# Shaping a minibinder against a COQ10 START domain protein

The target is a coenzyme Q-binding protein COQ10 START domain-containing protein from the Chlorobium/Pelodictyon group, and the sequence used may be one domain of it. Its site combines strands, loops and a helix, offering exposed hydrophobic side chains, backbone hydrogen-bonding groups and a few charges.

Target sequence: MQNKPQSIDSFVPTHPLPGILRAGEATVQLRFLENDILGVSGAILVNAPPALLWHALTEYDNLHNTLPKVVQSRLVSRQQGSVVLEQTGKTGIFFFEITVRFRLKVREDPFNAIAFEQVDGDFSIYRGSWKLEPVEDGIRTLLSYSAEIRPDFFAPSFLVGFVQRQDLPEILKAHKKRAESLWKEQQ

The starting binder has 69 residues and meets this site with two helices.

Starting sequence: PPPSPADDREARRLRQALVIMQMLMALMMHLMQNGASEDQIRRVSAARRRAVKEIARERARRLREEERR

Backbone model:
Amino acid sequence: MQNKPQSIDSFVPTHPLPGILRAGEATVQLRFLENDILGVSGAILVNAPPALLWHALTEYDNLHNTLPKVVQSRLVSRQQGSVVLEQTGKTGIFFFEITVRFRLKVREDPFNAIAFEQVDGDFSIYRGSWKLEPVEDGIRTLLSYSAEIRPDFFAPSFLVGFVQRQDLPEILKAHKKRAESLWKEQQ
Amino acid sequence: PPPSPADDREARRLRQALVIMQMLMALMMHLMQNGASEDQIRRVSAARRRAVKEIARERARRLREEERR
Repeated sequence: MQNKPQSIDSFVPTHPLPGILRAGEATVQLRFLENDILGVSGAILVNAPPALLWHALTEYDNLHNTLPKVVQSRLVSRQQGSVVLEQTGKTGIFFFEITVRFRLKVREDPFNAIAFEQVDGDFSIYRGSWKLEPVEDGIRTLLSYSAEIRPDFFAPSFLVGFVQRQDLPEILKAHKKRAESLWKEQQ
Repeated sequence: PPPSPADDREARRLRQALVIMQMLMALMMHLMQNGASEDQIRRVSAARRRAVKEIARERARRLREEERR
């Protein structure tokens, strides 16, 4: 009797995430760190191979058409493995929107990961990463996000956390939708 | 071509401070209407008072920049 390979469920987070991820829902966790830094992480299961998700994540000049809170996204420069991009975002709660602008230095590990850090802009701390993990023999991809955030203006951590908990699921779903659309078009 | 007013970091800082205060006021009213704990309301109210001070700080900074002309 052969040992069966571990099921895909054994490679996803345990609580309560396997069911949520299989249903296509996003996860979000907040961490309230020292010095008013907000940590945020989340994940979503994407029904497309890593290559299509990579394309969706890295079409930097098109992200304002994919992401609901990004009103401008522009590739500033690209050198091998290193990208600088500029973005303007609008987000908030209730009827009030705050505008933020920043430049990110991005390090690409193609089809596997993106690391980013603000080099200029409206945050005192903004750094994080995206991770793409192939699942089900590469037919699907587990997309993970993690970041640490602190504005360069007064904003209490609980307010930043509220906005992140509101916005991150929609960002994850938007990347999912774009990648799956690209996959369908390619077939 | 003239730069966009949105590129003026000082104007954006003042705008950010105003909006943060507005968000905190709205959050405070929401919590009061929905029976939030006194501790939650007190915490948001303290943050709102801090936000008012930040607006004043940003206005003073802009006045000093104008006086340097």

All structures and changes in binding described here are computed, not measured. Each mutant is built on the best design so far, the current lead. Replacements are always in the binder, and the residues they touch are the target's. Because replacements come in groups, explanations are inferences.

## The first helix and the Phe153–Phe154 loop

The first mutant combines Asp7 to Leu, Ala17 to Gln, Leu18 to Ile and Ile20 to Val. Only Ile20 has steady contacts, with Ile98, Phe153, Phe154, Ala155 and Leu159. Should these replacements be made, recognition of the target is predicted to improve, and the mutant becomes the lead. Gln17 packs against Phe154 and hydrogen-bonds to its backbone, Val20 keeps only Phe153 and Ala155, and the other two stay clear. The longer, polar side chain at 17 plausibly helps by reaching the loop.

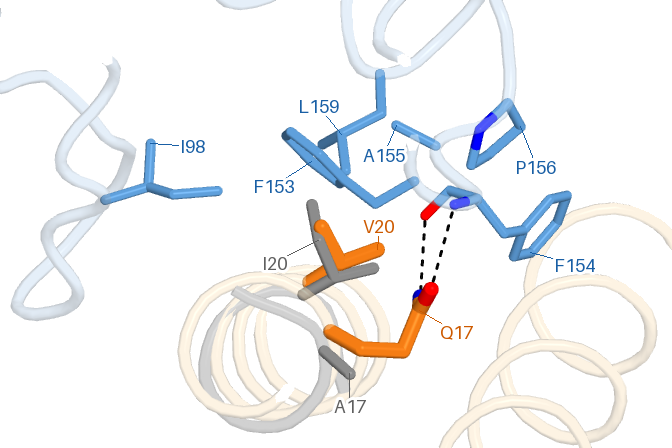
Ile20 to Val and Ala17 to Gln near the target's Phe153, Phe154 and Ala155, with old side chains gray, new ones orange and target residues blue. The close-ups each come from a single predicted structure, whose polar contacts are dashed; the text goes by what most predictions agree on, which may be fewer bonds.

Next come Arg13 to Thr, Gln16 to Thr and Glu54 to Leu. Arg13 grazes Asp152 and Phe153, Glu54 rests on Phe154, and Gln16 lies against Ile98 and Phe153 while hydrogen-bonding to Asp122 and the Thr99 backbone. Following these replacements, the binder is predicted to bind more weakly. Thr13 loses contact and Leu54 keeps Phe154. Thr16 still packs but forms neither hydrogen bond, probably because it is too short.

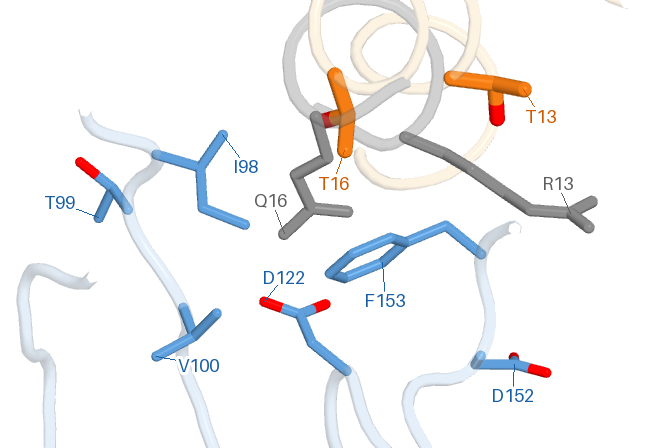
Gln16 to Thr and Arg13 to Thr near the target's Thr99, Asp122 and Phe153.

Another mutant pairs Gln16 to His and Gln17 to Asn with Val20 to Met, all beside the same loop, and adds Arg43 to Val, a second-helix position touching Phe158. In this variant, the modelled interaction is greatly weakened. His16 keeps the Thr99 hydrogen bond but not the one to Asp122, and Asn17 keeps its backbone bond without the packing. Met20 adds Leu159 and Val43 retains Phe158. These modest changes do not fully explain so large a loss.

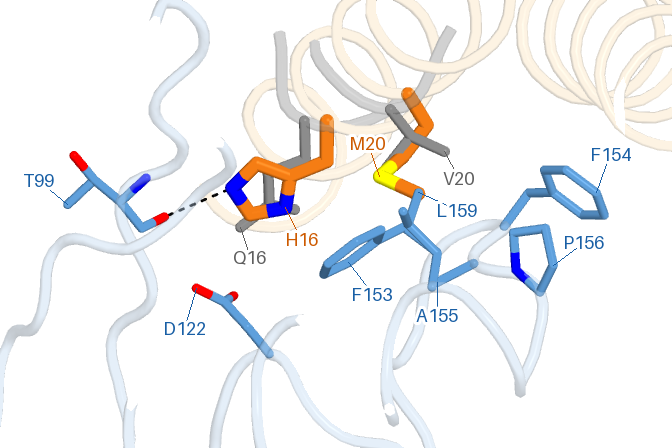
Gln16 to His and Val20 to Met near the target's Thr99, Asp122, Phe153 and Leu159.

## The strand face and Phe158

Arg12 to Gln, Val19 to Ala and Leu27 to Val shorten three first-helix side chains. Arg12 forms a salt bridge with Asp122 beside the like-charged Arg101, Val19 covers Phe96 and Ile98, and Leu27 meets Phe158. After these replacements, the binder is predicted to bind more loosely. Gln12 offers Asp122 only a hydrogen bond, Ala19 loses Phe96, and Val27 loses Phe158. Both the charge pair and the aromatic coverage may be missed.

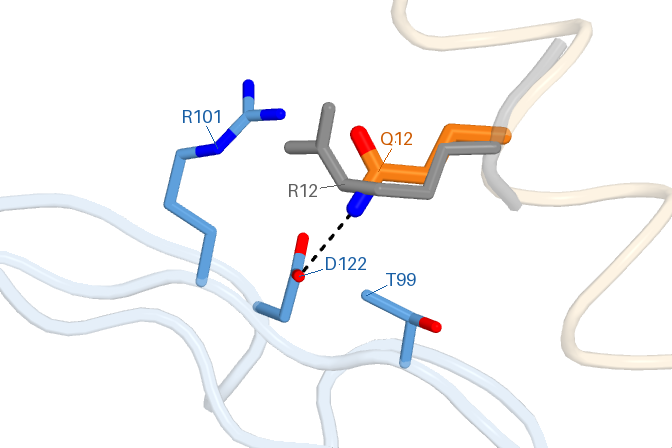
Arg12 to Gln near the target's Thr99, Arg101 and Asp122.

The following mutant carries Arg9 to Lys, Met23 to Ile, His30 to Arg and Arg43 to Leu. Arg9 pairs with Asp122 and Asp152, and Met23 nestles among Gly92, Ile93, Phe96, Ile98 and Leu159. His30 touches Phe94, and Arg43 touches Phe158. Predicted binding is about equal to that of the current lead, which stays. Lys9 finds Asp120 instead, Ile23 trades Gly92 and Ile98 for Phe94, and positions 30 and 43 keep their partners. Preserving charge at 9 and hydrophobicity at 23 may be enough.

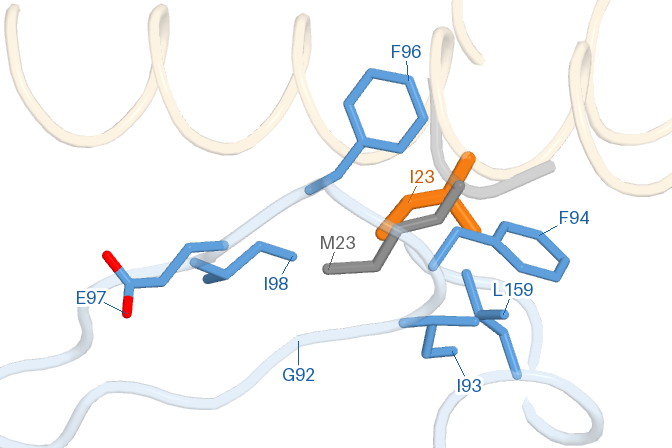
Met23 to Ile among the target's Ile93, Phe94, Phe96, Ile98 and Leu159.

Gln17 to Met, Val19 to Asn, His30 to Leu and Ala47 to Val alter residues touching, respectively, Phe154, the Phe96–Ile98 pair, Phe94, and Pro156 with Phe158. Should they be made, recognition is expected to deteriorate. Met17 loses the backbone hydrogen bond, Leu30 only brushes Phe94, and Asn19 leaves its hydrophobic partners to bond with the Glu97 backbone. Val47 adds Phe154, apparently too little to compensate.

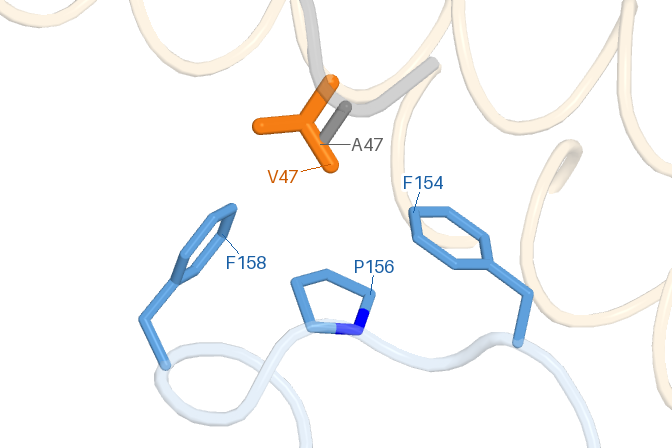
Ala47 to Val near the target's Phe154, Pro156 and Phe158.

Arg9 to Val and Val20 to Leu accompany Leu27 to Trp and Val44 to Glu. Arg9 holds two aspartates, Val20 touches Phe153 and Ala155, and both Leu27 and Val44 lie against Phe158. Following these replacements, predicted binding is far weaker. No reliable bound arrangement emerges, so contacts cannot be assigned. Crowding Phe158 with a bulky ring and a carboxylate is one possible cause.

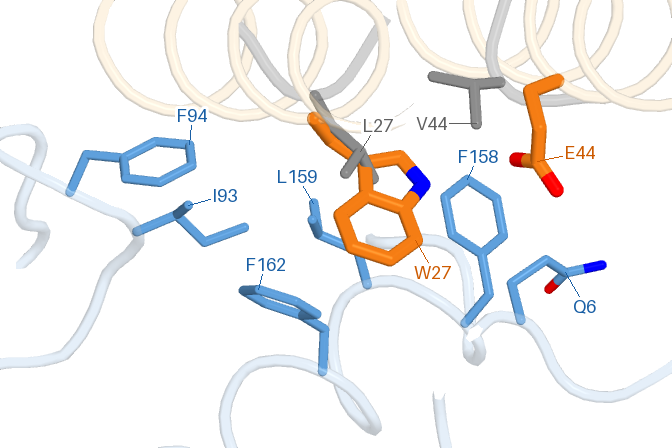
Leu27 to Trp and Val44 to Glu near the target's Ile93, Phe158 and Leu159.

Arg9 to Thr, Met23 to Asn and Ala51 to Tyr change the aspartate partner, the residue between the strands and Leu159, and a small neighbor of Phe154. In this variant, the computed interaction is much weakened. Thr9 makes no steady contact. Asn23 bonds to the Ile93 and Phe96 backbones but packs less widely. Tyr51 bonds to the Phe153 and Phe154 backbones, while Gln17 loses its hold there. New hydrogen bonds seem a poor exchange for hydrophobic burial and established contacts.

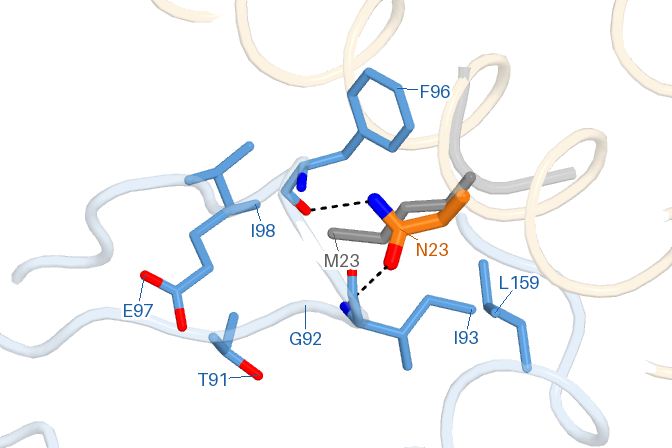
Met23 to Asn among the target's Ile93, Phe96, Ile98 and Leu159.

Another set comprises Gln22 to Glu, Leu27 to Ser, Ala47 to Lys and Glu54 to Asp. The original residues all touch phenylalanines: Phe96 for 22, Phe158 for 27 and 47, and Phe154 for 54. After these replacements, the binder is expected to bind far more loosely. The model cannot place it with confidence, perhaps because serine and lysine make poor cover for Phe158.

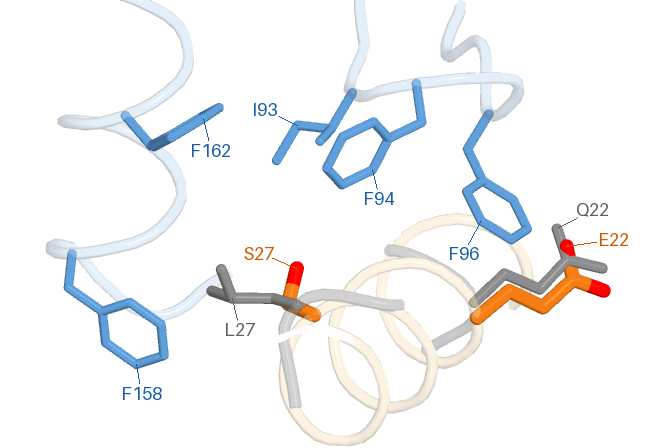
Leu27 to Ser and Gln22 to Glu near the target's Phe94, Phe96 and Phe158.

## The aspartates and the aromatic loop

Arg9 to Trp, Gln17 to Gly, Val20 to Ile and Glu54 to Ser change the residue bridging Asp122 and Asp152 and three that line the Phe153–Ala155 stretch. Predicted binding is poorer than that of the current lead. Ile20 recovers its original broad contacts, but Gly17 loses contact, Trp9 only skims Asp122, and Ser54 hardly reaches Phe154. The lost salt bridges and loop contacts probably outweigh the extra packing.

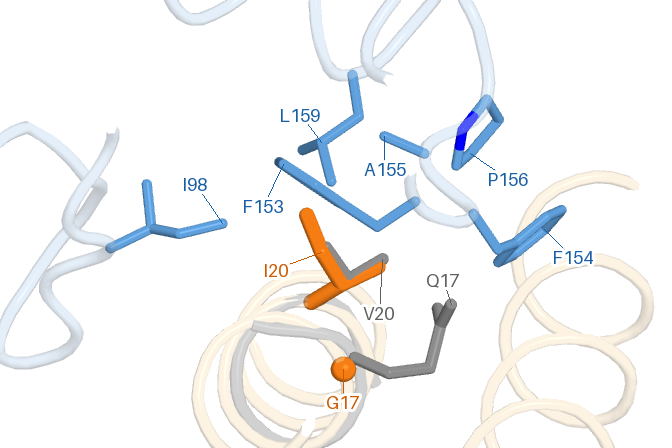
Val20 to Ile and Gln17 to Gly near the target's Ile98, Phe154 and Leu159.

The next mutant has Arg9 to Met, Met23 to His and Glu54 to Tyr, at positions facing the aspartates, the hydrophobic patch around Ile93, and Phe154. Should these replacements be made, recognition is predicted to deteriorate sharply. Met9 has no steady partner, and Tyr54 stays on Phe154. His23, like Asn23, bonds to the Ile93 and Phe96 backbones and loses Gly92 and Ile98. Since Ile23 loses those two in a mutant that holds level, polarity is the likelier problem here.

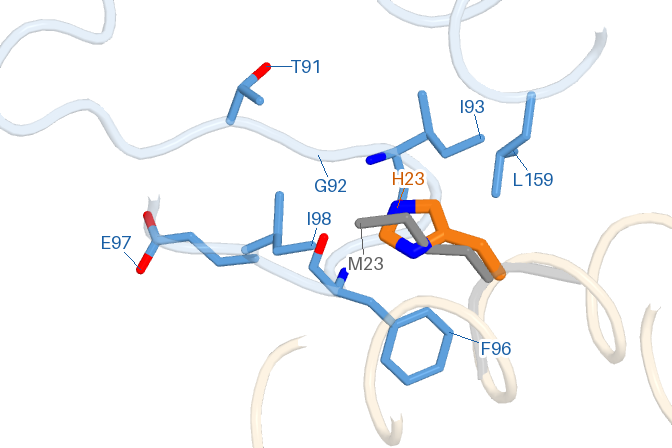
Met23 to His among the target's Ile93, Phe96, Ile98 and Leu159.

Gln16 to Ser and Gln17 to Ala shorten the residues bonded to Thr99, Asp122 and Phe154, while Leu27 to Glu and Arg43 to Asp change two neighbors of Phe158. Following these replacements, the binder is expected to bind much more weakly. No dependable complex is obtained. Shorter side chains may forfeit the hydrogen bonds, and two carboxylates would be costly to bury against an aromatic ring.

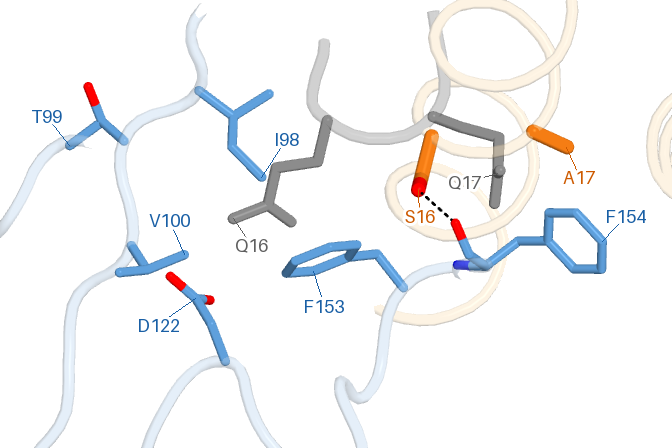
Gln16 to Ser and Gln17 to Ala near the target's Thr99, Asp122 and Phe154.

Ser37 to Pro lies in the binder's connecting loop, and Glu58 to Phe and Glu65 to Ala lie in its second helix. None of the original residues touches the target steadily. In this variant, the predicted interaction is strengthened, and it becomes the lead. Phe58 packs against Phe153, while Pro37 and Ala65 remain out of contact. Arg13 gains Asp122 and a bond to the Gly121 backbone, although Arg9 releases Asp152. The new aromatic pairing is the most direct explanation, but it is not tested alone.

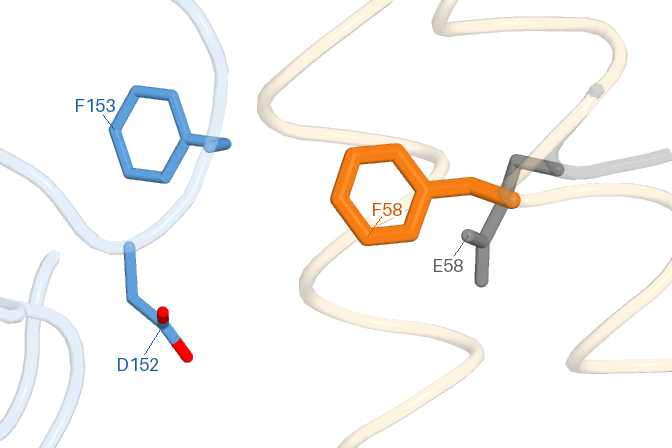
Glu58 to Phe beside the target's Asp152 and Phe153.

On this lead come Arg12 to Tyr, Gln22 to Asn, Arg43 to Leu and Arg50 to Lys. Arg12 pairs with Asp122, and the others touch Phe96, Phe158 and Phe154, respectively. After these replacements, the binder is predicted to hold the target more loosely. The last three keep their partners, but Tyr12 substitutes a hydrogen bond for the salt bridge, and Arg13 loses some contact with Asp152. As with Gln12, the missing positive charge may be responsible.

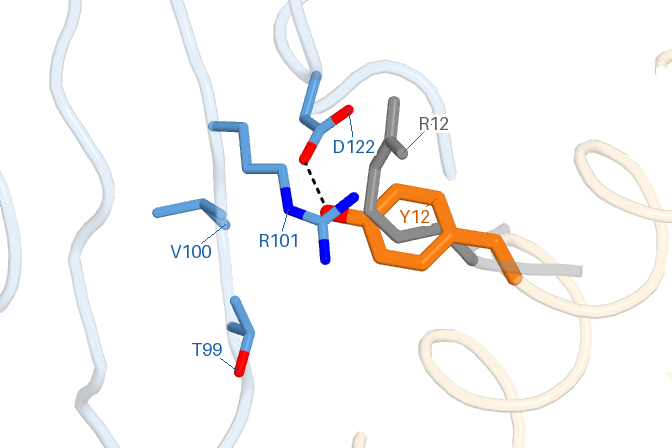
Arg12 to Tyr near the target's Thr99, Arg101 and Asp122.

Gln16 to His, Ala26 to Leu, Leu27 to Glu and Glu54 to Leu alter residues touching, respectively, the surface around Thr99 and Asp122, the Phe94–Phe96 pair, Phe158 and Phe154. Predicted binding is far poorer than that of the current lead. His16 again lacks the Asp122 hydrogen bond, and Arg13 loses Asp122 too. Leu26 keeps only Phe96, Glu27 has no steady contact, and Leu54 retains Phe154. Both polar anchoring and hydrophobic coverage appear to suffer.

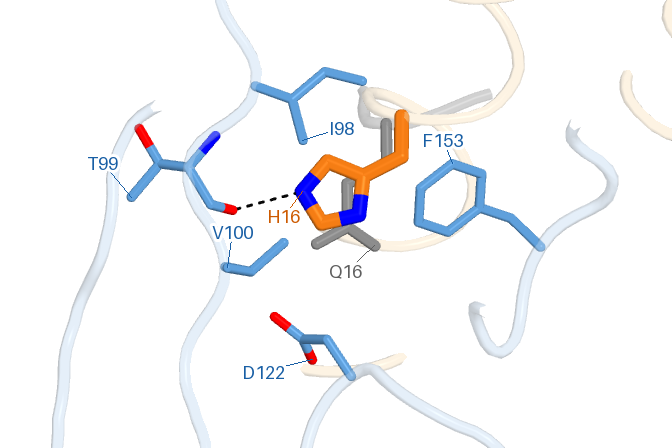
Gln16 to His near the target's Ile98, Thr99, Asp122 and Phe153.

## The whole interface

The best design carries Asp7 to Leu, Ala17 to Gln, Leu18 to Ile, Ile20 to Val, Ser37 to Pro, Glu58 to Phe and Glu65 to Ala. It is predicted to bind better than the starting design, with a confidently modelled interface.

Final sequence: PPPSPALDREARRLRQQIVVMQMLMALMMHLMQNGAPEDQIRRVSAARRRAVKEIARFRARRLRAEERR

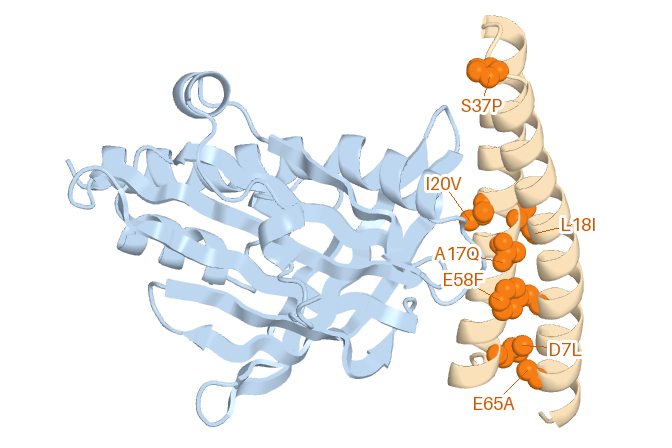
The final complex, with the target pale blue, the binder pale orange and side chains that differ from the start shown as orange spheres.

The predictions favor a hydrophobic center on the binder: Val19 against Phe96 and Ile98, Met23 (or perhaps Ile) between the strands and Leu159, and Leu24, Leu27 and Val44 around Phe158. At the edge, they favor Arg12 and Arg13 facing the target's aspartates, with Gln16 bonding to both Asp122 and the Thr99 backbone. The target's aromatic loop appears to welcome Gln17 at Phe154 and Phe58 at Phe153, with valine sufficient at binder position 20.

The predictions disfavor polar side chains at 23, charges added around Phe158, and loss of the positive charge at 12. Every mutant that replaces Gln16, Gln17 or Leu27 also fares worse, though always alongside other replacements. Overall, the predictions favor keeping the hydrophobic center and its polar anchors intact while extending contact at the rim.